Student: The target is bacterial holo-[acyl-carrier-protein] synthase: MIHGIGIDMVAVSRMRDNIDQYGNNFASKILNDHELKEYESVSSPAHYLAKHFAAKEALTKALGTGFRDGISLKNISIHHETSGQPRIVCDGKTREIMSSIGIVSCHLSLSDEKDYAYACVVLEKTHAAGH

The starting nanobody, numbered sequentially rather than by an antibody scheme, is: QVQLQESGGGLVQAGGSLRLSCAASGSTSLIYAVGWYRQAPGKEREQVAGITRDGRTSYADSVKGRFTISRDNDTVYLQMNSLKPEDTAVYYCAADHLGLLFSEDFVDYWGQGTQVTVSS

The two are predicted to dock like this:
């Protein structure tokens, strides 16, 4: 059963301008330590940040919570399978909240173009038992 | 660097209105959202309202319908109507680069705060 759907779009220039002015201090506000290591070797840091920020925003929209009550950019990670397929991995308070509302599956699709990154998240929860 | 200066606080009777202002100065072009937090004595600081550069607004449930946030260039306003004694707090202007309106952890810049006191 679908709990919620979230979509987000992030301008790449917004990320590029902040990287140009603030460097890794800006990137570290979006990315946790695992993601920061990957970030250091990507071909387009601005697109990487835009996709990751869009994905994390889309997750909170699908949850319906926003970044509240301990849900933060740092306890949401975007990982890539060997196939290249992106996957959201949550820990900390975000994982606790998702478990408490019965989320069992999180689906992520990412796309980007020259100027924009897009993310779509679909959350599935356990089928409600009983009435 | 960005500096935030609040004004408009004061003493008001319950049911009354106040308008807070937050003037932003310095390197403001990359600020994506500006908002208001408040802290009552003995309580944790909580988000009140926020507005993004593209005009999206958000409000805490406790103030919806009574407070309105708006923006005019580098100045953000909080119109507070139908004030209640429980609205008594120090109100802080806050700004961030990401537009994370409900997370204090991502606030990049804080003002010094302005006192709002609502008497019964």
């Amino acid at each position: 059963m679908i709990h919620g759907i979230g979509i987000d779009m992030v301008a790449v220039s917004r990320m590029r301008d902040n990287i140009d002015q603030y460097g890794n201090n800006f990137a570290s506000k979006i990315l946790n330590d695992h993601e920061l290591k990957e970030y250091e070797s990507v071909s387009s840091p601005a697109h990487y940040l835009a996709k990751h920020f869009a994905a994390k925003e889309a997750l909170t929209k699908a949850l319906g919570t926003g970044f509240r009550d301990g849900i933060s950019l740092k306890n949401i990670s975007i990982h890539h399978e060997t196939s290249g397929q992106p996957r959201i991995v949550c820990d900390g308070k975000t994982r606790e909240i998702m478990s408490s509302i019965g989320i069992v599956s999180c689906h992520l699709s990412l796309s980007d173009e020259k100027d924009y990154a897009y993310a779509c998240v679909v959350l599935e929860k356990t089928h409600a038992a009983g009435h | 660097q960005v500096q935030l200066q609040e004004s408009g606080g004061g003493l008001v009777q319950a049911g009354g209105s106040l308008r807070l202002s937050c003037a932003a100065s310095g390197s403001t072009s990359l600020i994506y959202a500006v908002g208001w937090y408040r802290q009552a004595p003995g309580k944790e600081r909580e988000q009140v309202a926020g507005i993004t550069r593209d005009g999206r607004t958000s409000y805490a449930d406790s103030v919806k319908g009574r407070f309105t946030i708006s923006r005019d260039n580098d100045t953000v306003y909080l119109q507070m109507n139908s004030l209640k004694p429980e609205d008594t707090a120090v109100y802080y202007c806050a700004a961030d680069h990401l537009g994370l309106l409900f997370s204090e952890d991502f606030v990049d810049y804080w003002g010094q705060g302005t006192q709002v006191t609502v008497s019964s």

Tutor: Every structure and effect here comes from comparing computer predictions, and none is measured.

Student: What does F102E do in the binder's CDR3?

Tutor: Predicted affinity increases, and this mutant becomes the incumbent. Phe102 lies against Arg68 in a target loop, and Glu102 keeps that contact. An acidic side chain plausibly suits a positively charged neighbor better than an aromatic ring does, although no salt bridge appears.

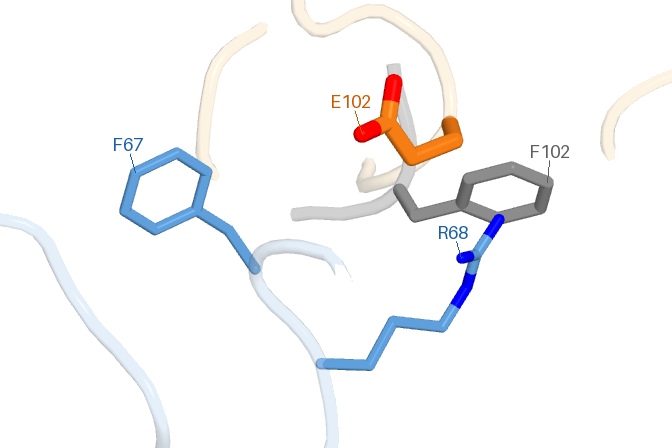
F102E is shown near the target's Phe67 and Arg68, with the old side chain gray, the new one orange and target residues blue. These views use one predicted model apiece and draw its polar contacts as dashes; a bond that most other predictions lack is treated as absent in the text.

Student: What about H97D, in the same loop?

Tutor: The modelled interaction gets weaker, so His97 stays. The histidine hydrogen-bonds to the target's Asn18 and rests against Tyr22. Aspartate gives up both for a salt bridge with the target's Lys29. That bridge apparently cannot replace a ring that offers both packing and a polar contact.

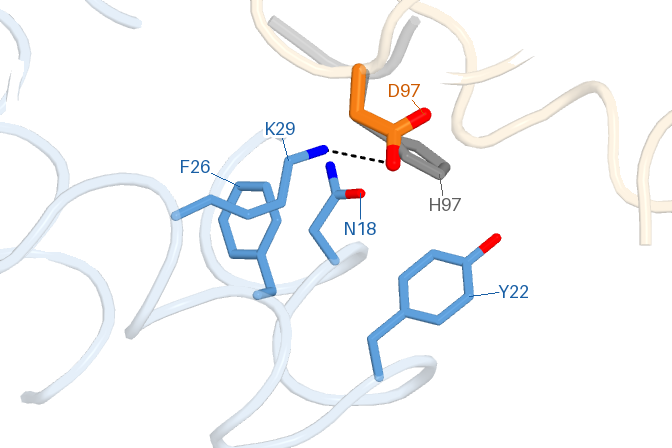
H97D is shown with the target's Asn18, Tyr22, Phe26 and Lys29.

Student: How does Y32E+F106Y fare?

Tutor: It is predicted to bind much more tightly, and both substitutions carry forward. In CDR1, Tyr32 only packs against the target's Arg14, while Glu32 also forms a salt bridge with it. In CDR3, Phe106 lies against the target's Phe67 and Leu73. Tyr106 keeps the Leu73 packing and adds a hydrogen bond to that residue's backbone. Either new polar contact could help, but arriving together, they cannot be credited separately.

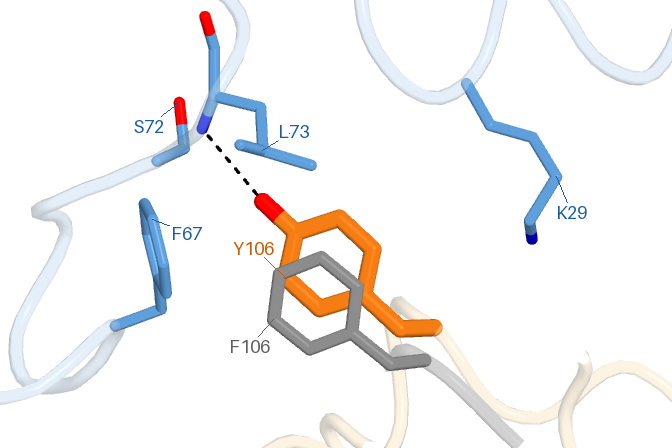
F106Y is shown with the target's Lys29, Phe67, Ser72 and Leu73.

Student: And S103E+Y106H on that background?

Tutor: The pair is predicted to destabilize the complex severely and is dropped. Ser103 only grazes the target's Phe67, whereas Glu103 packs against Phe67 and Arg68 and hydrogen-bonds to the backbone of Asp69. His106, however, loses tyrosine's hydrogen bond and packing at the target's Leu73, leaving only faint contacts. That loss may outweigh the additions, though neither substitution is tested alone.

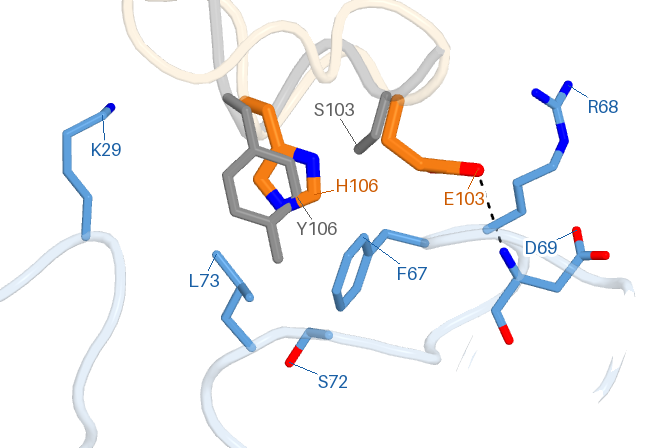
Y106H and S103E are shown with target residues including Phe67, Arg68, Asp69 and Leu73.

Student: What happens with L30S in CDR1?

Tutor: Predicted affinity decreases, and the incumbent keeps Leu30. Leucine lies along a target helix, against Asp17, Asn18 and Gln21. Serine replaces all that with a hydrogen bond to Gln21. These target residues are polar, but covering them with a larger side chain seems to be worth more than bonding to one.

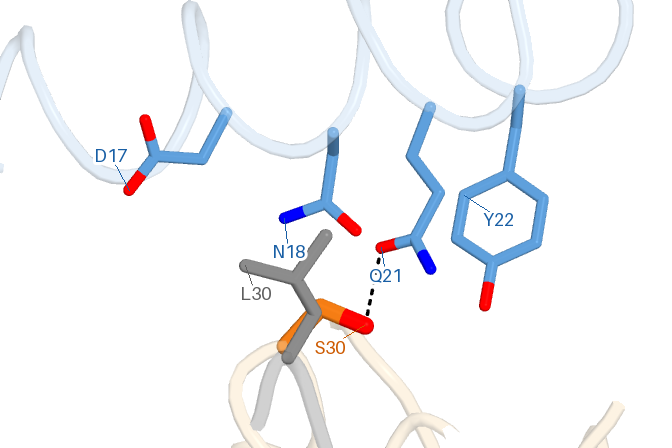
L30S is shown with the target's Asp17, Asn18, Gln21 and Tyr22.

Student: What is the result for L30P+L100W?

Tutor: It is computed to be highly unfavorable, so neither is kept. Pro30 makes no lasting contact with the helix that leucine covers. In CDR3, Leu100 sits among the target's hydrophobic Phe53, Phe67 and Leu73, and Trp100 extends beyond them to Glu57 and Thr60.

The binder also shifts position. Its Thr28 gains a hydrogen bond to the target's Gln21 and its Tyr106 meets Lys29, while its His97 loses the bond to Asn18. Tryptophan may be too bulky, but proline could contribute too.

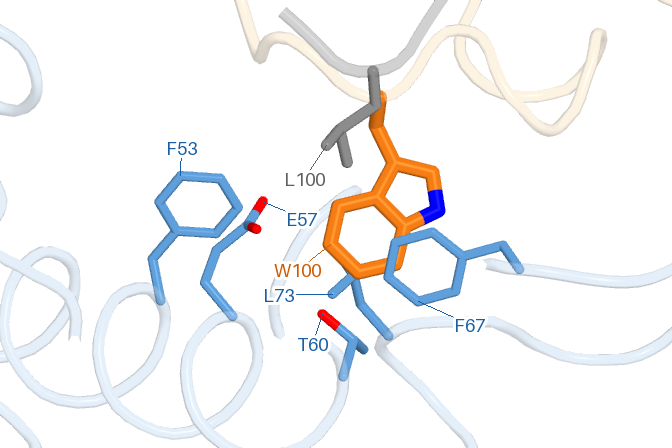
L100W is shown with the target's Phe53, Glu57, Thr60, Phe67 and Leu73.

Student: How about L98M in CDR3?

Tutor: This mutant is predicted to bind more weakly, and Leu98 remains. Leucine nestles among the target's Phe26, Lys29, Ile30 and Phe53, while its backbone hydrogen-bonds to Arg14. Methionine reaches the same four residues, but the backbone bond disappears. Perhaps branched leucine seats the loop more precisely than a flexible, unbranched chain can.

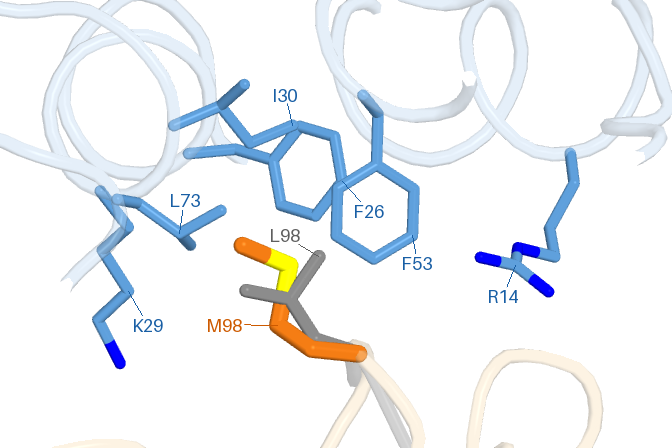
L98M is shown with target residues including Arg14, Phe26, Lys29, Ile30 and Phe53.

Student: What does L100I do?

Tutor: The modelled interaction gets stronger, making this the new incumbent. Both leucine and isoleucine pack against the target's Phe53, Phe67 and Leu73, so the contacts do not explain the gain. Isoleucine is equally large but branches nearer the backbone, which might fit this hydrophobic patch better.

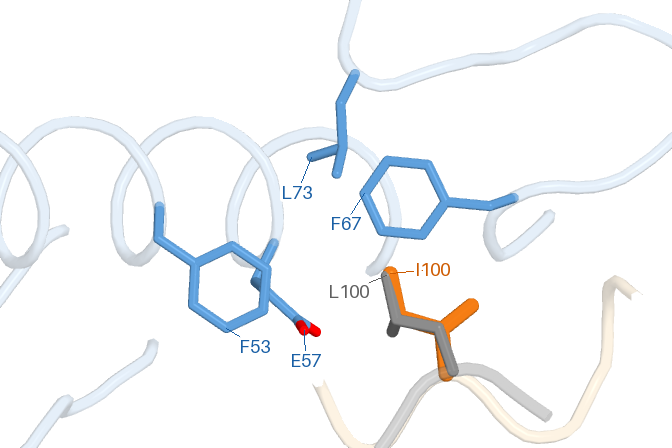
L100I is shown with the target's Phe53, Glu57, Phe67 and Leu73.

Student: And L30P by itself?

Tutor: It is computed to be unfavorable and is set aside. Proline just brushes the target's Asp17, giving up leucine's packing along the helix. The binder's His97 also trades contact with Phe26 for contact with Asn18. The earlier pairing with Trp100 fares much worse against its own incumbent, which suggests that tryptophan carries a separate cost, though the backgrounds differ.

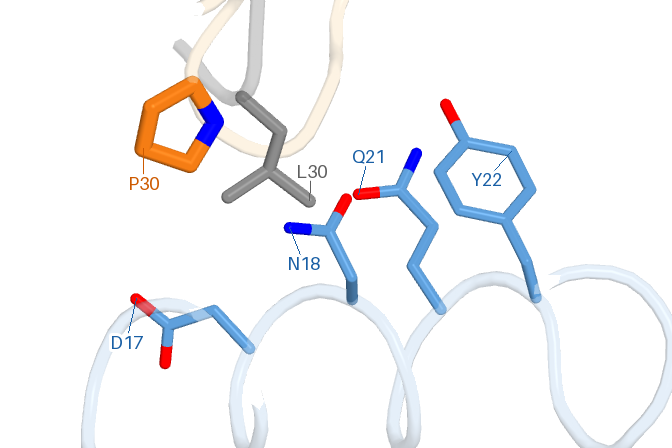
L30P is shown with the target's Asp17, Asn18, Gln21 and Tyr22.

Student: Where does S103N+Y109H leave things?

Tutor: Predicted affinity is essentially unchanged, and the incumbent stands. Asn103 hydrogen-bonds to the backbone of the target's Phe67, which serine hardly reaches. At the end of CDR3, Tyr109 hydrogen-bonds to the target's Tyr22, whereas His109 only skims it. The binder's His97 also loses its packing on Phe26, and Glu102 its packing on Phe67. Gains and losses may cancel, or each may matter little.

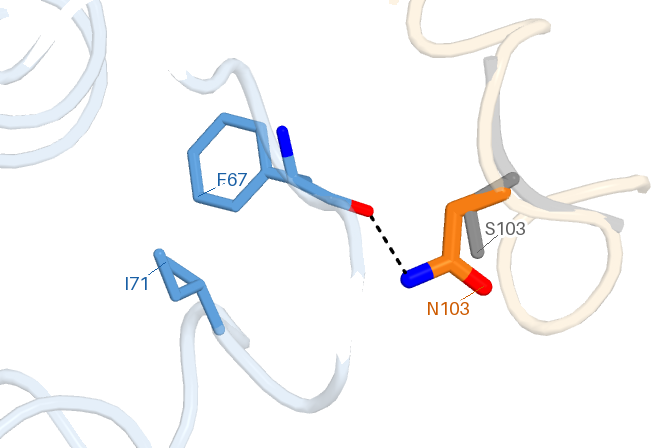
S103N is shown with the target's Phe67 and Ile71.

Student: What comes of I100Y?

Tutor: Predicted affinity decreases sharply, so Ile100 stays. Tyrosine retains isoleucine's three hydrophobic partners and adds packing and a hydrogen bond with the target's Glu57. Nearby, though, the binder's Glu102 loses its packing on Phe67 and Arg68 and a hydrogen bond that it makes to the Phe67 backbone in the incumbent. The large ring probably disturbs the neighboring stretch of CDR3, consistent with tryptophan being too bulky here.

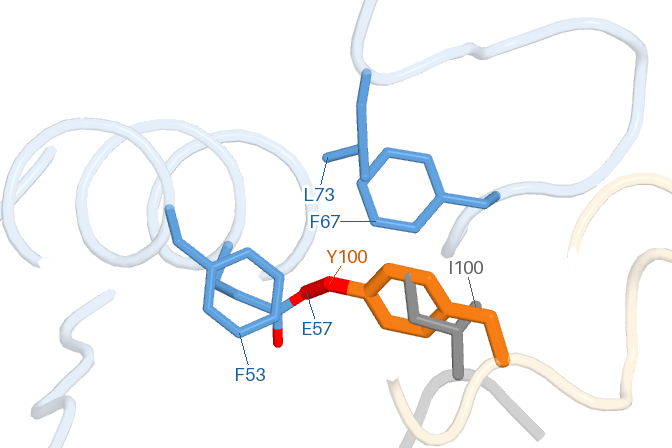
I100Y is shown with the target's Phe53, Glu57, Phe67 and Leu73.

Student: What about L98S?

Tutor: The modelled interaction gets far weaker, and the substitution is discarded. Serine makes only glancing contact with the target's Arg14 and Phe53. Leucine's packing against Phe26, Lys29, Ile30 and Phe53 is gone, as is its backbone hydrogen bond. Methionine keeps the packing and costs less, so filling this largely hydrophobic site looks especially important.

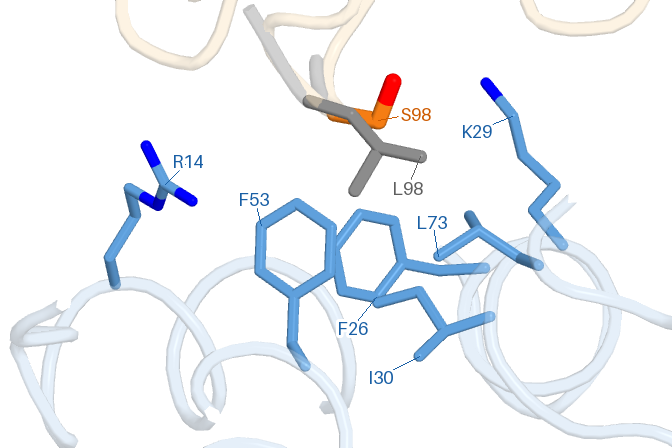
L98S is shown with target residues including Arg14, Phe26, Lys29, Ile30 and Phe53.

Student: How does L30S behave now that the incumbent has Ile100?

Tutor: Again it is predicted to bind more weakly, and leucine is retained. This time serine forms no hydrogen bond and sits at the fringe of the target's Asn18, Gln21 and Tyr22. Both serine mutants lack leucine's packing along the helix, making that the likelier cause whether or not a bond forms.

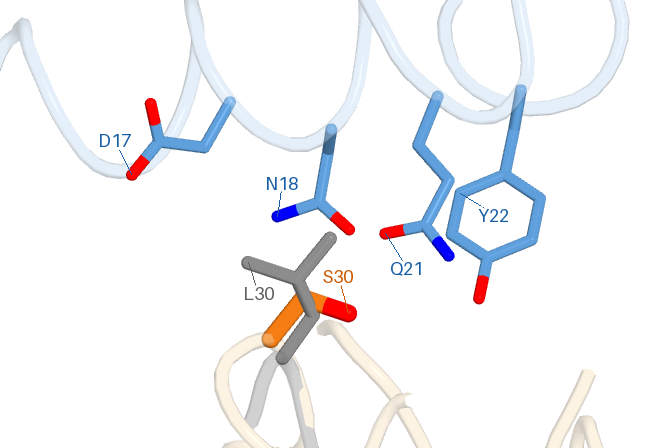
L30S is shown beside the target's Asp17, Asn18, Gln21 and Tyr22.

Student: What is the effect of Y106K?

Tutor: It is predicted to destabilize the complex greatly, so Tyr106 remains. In the incumbent, tyrosine packs on the target's Leu73 and hydrogen-bonds to its backbone, while its own backbone bonds to Lys29. Lysine loses all three interactions and makes only marginal contact with the target's Lys29, Leu73 and Lys74. Like histidine, it seems unable to reproduce tyrosine's hold on Leu73, and a positive charge near two lysines may add repulsion.

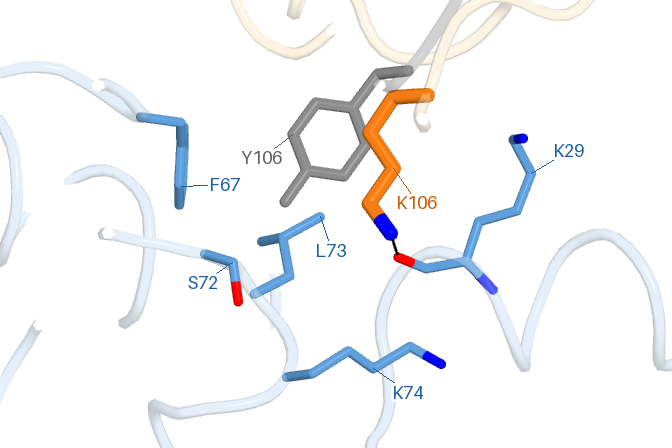
Y106K is shown with target residues including Lys29, Leu73 and Lys74.

Student: And I100L+Y109W?

Tutor: This mutant is predicted to bind far more weakly, and neither substitution survives. Leu100 keeps the target's Phe53 and Phe67 but here lacks isoleucine's contact with Leu73. Trp109 scarcely meets the target's Tyr22, losing tyrosine's hydrogen bond. Elsewhere, the binder's Leu98 loses packing on Lys29 and Glu102 on Phe67, while His97 gains it on Asn18. Reversing the earlier gain from isoleucine probably explains part of the drop, but tryptophan's share is not isolated.

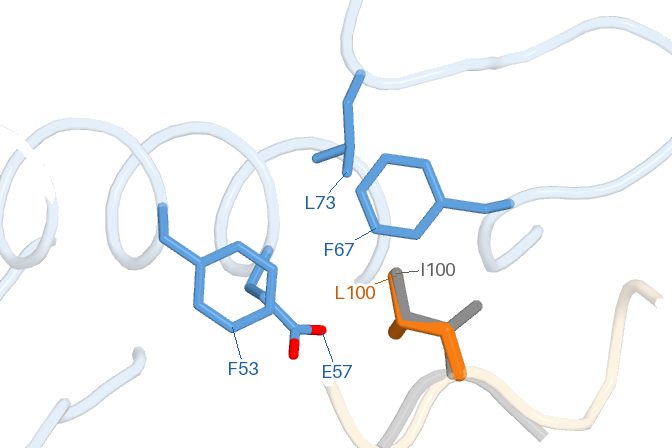
I100L is shown with the target's Phe53, Glu57, Phe67 and Leu73.

Student: How does L30H compare with the incumbent?

Tutor: It is computed to be unfavorable, leaving Leu30 in place. Histidine still packs against the target's Asp17 and Gln21 but exchanges Asn18 for Tyr22, and the binder's His97 loses contact with Phe26. Size alone therefore seems insufficient. Together with serine and proline, this suggests that leucine's shape and nonpolar surface suit the helix.

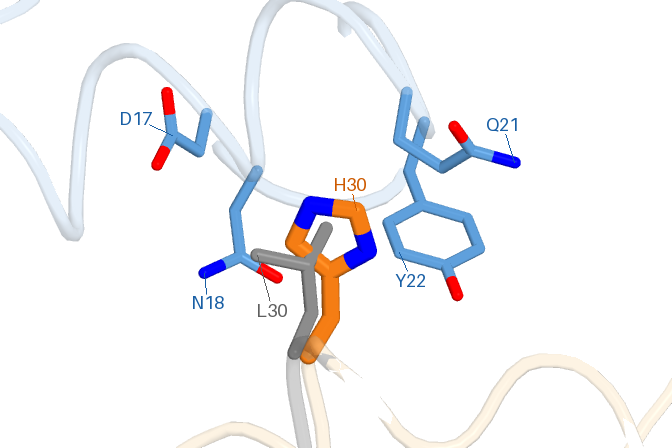
L30H is shown with the target's Asp17, Asn18, Gln21 and Tyr22.

Student: What does Y109L do?

Tutor: Predicted affinity decreases, so Tyr109 stays. Leucine cannot make tyrosine's hydrogen bond to the target's Tyr22 and finds no stable contact of its own. The binder's His97 again loses its packing on Phe26. The bond probably helps, yet the histidine mutant loses it without a net penalty, perhaps because Asn103 compensates.

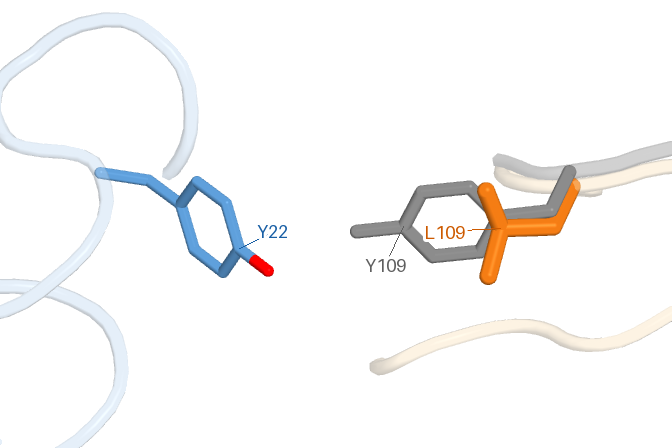
Y109L is shown with the target's Tyr22.

Student: Which design comes out best overall?

Tutor: The incumbent, carrying Y32E+L100I+F102E+F106Y. It is predicted to bind much more tightly than the starting nanobody, with a confidently modelled interface.

Its sequence is: QVQLQESGGGLVQAGGSLRLSCAASGSTSLIEAVGWYRQAPGKEREQVAGITRDGRTSYADSVKGRFTISRDNDTVYLQMNSLKPEDTAVYYCAADHLGILESEDYVDYWGQGTQVTVSS

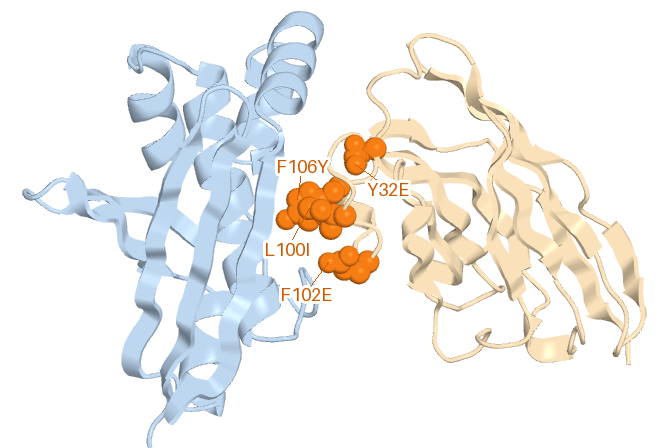
The whole final complex is shown with the target pale blue, the binder pale orange and side chains that differ from the start as orange spheres.

Student: So what does this target want from a binder?

Tutor: The predictions favor a core of branched hydrophobic side chains: Leu98 against the target's Phe26, Lys29, Ile30 and Phe53, and Ile100 against Phe53, Phe67 and Leu73. Beside them, they favor Tyr106, which both packs on and hydrogen-bonds to the target's Leu73. Leu30, His97 and Tyr109 engage the helix running from Asp17 to Tyr22.

Acidic residues are favored facing the target's arginines: Glu102 by Arg68, and Glu32 by Arg14, though Glu32 is tested only alongside Tyr106. The binder's Asp108 also forms a salt bridge with Lys29, but it is never varied.

The predictions argue against large aromatics at binder position 100, serine or methionine at 98, lysine and probably histidine at 106, aspartate at 97, leucine at 109, and serine, proline or histidine at 30. They favor adding polar contacts where the existing packing survives, and disfavor giving up that packing for a single new bond.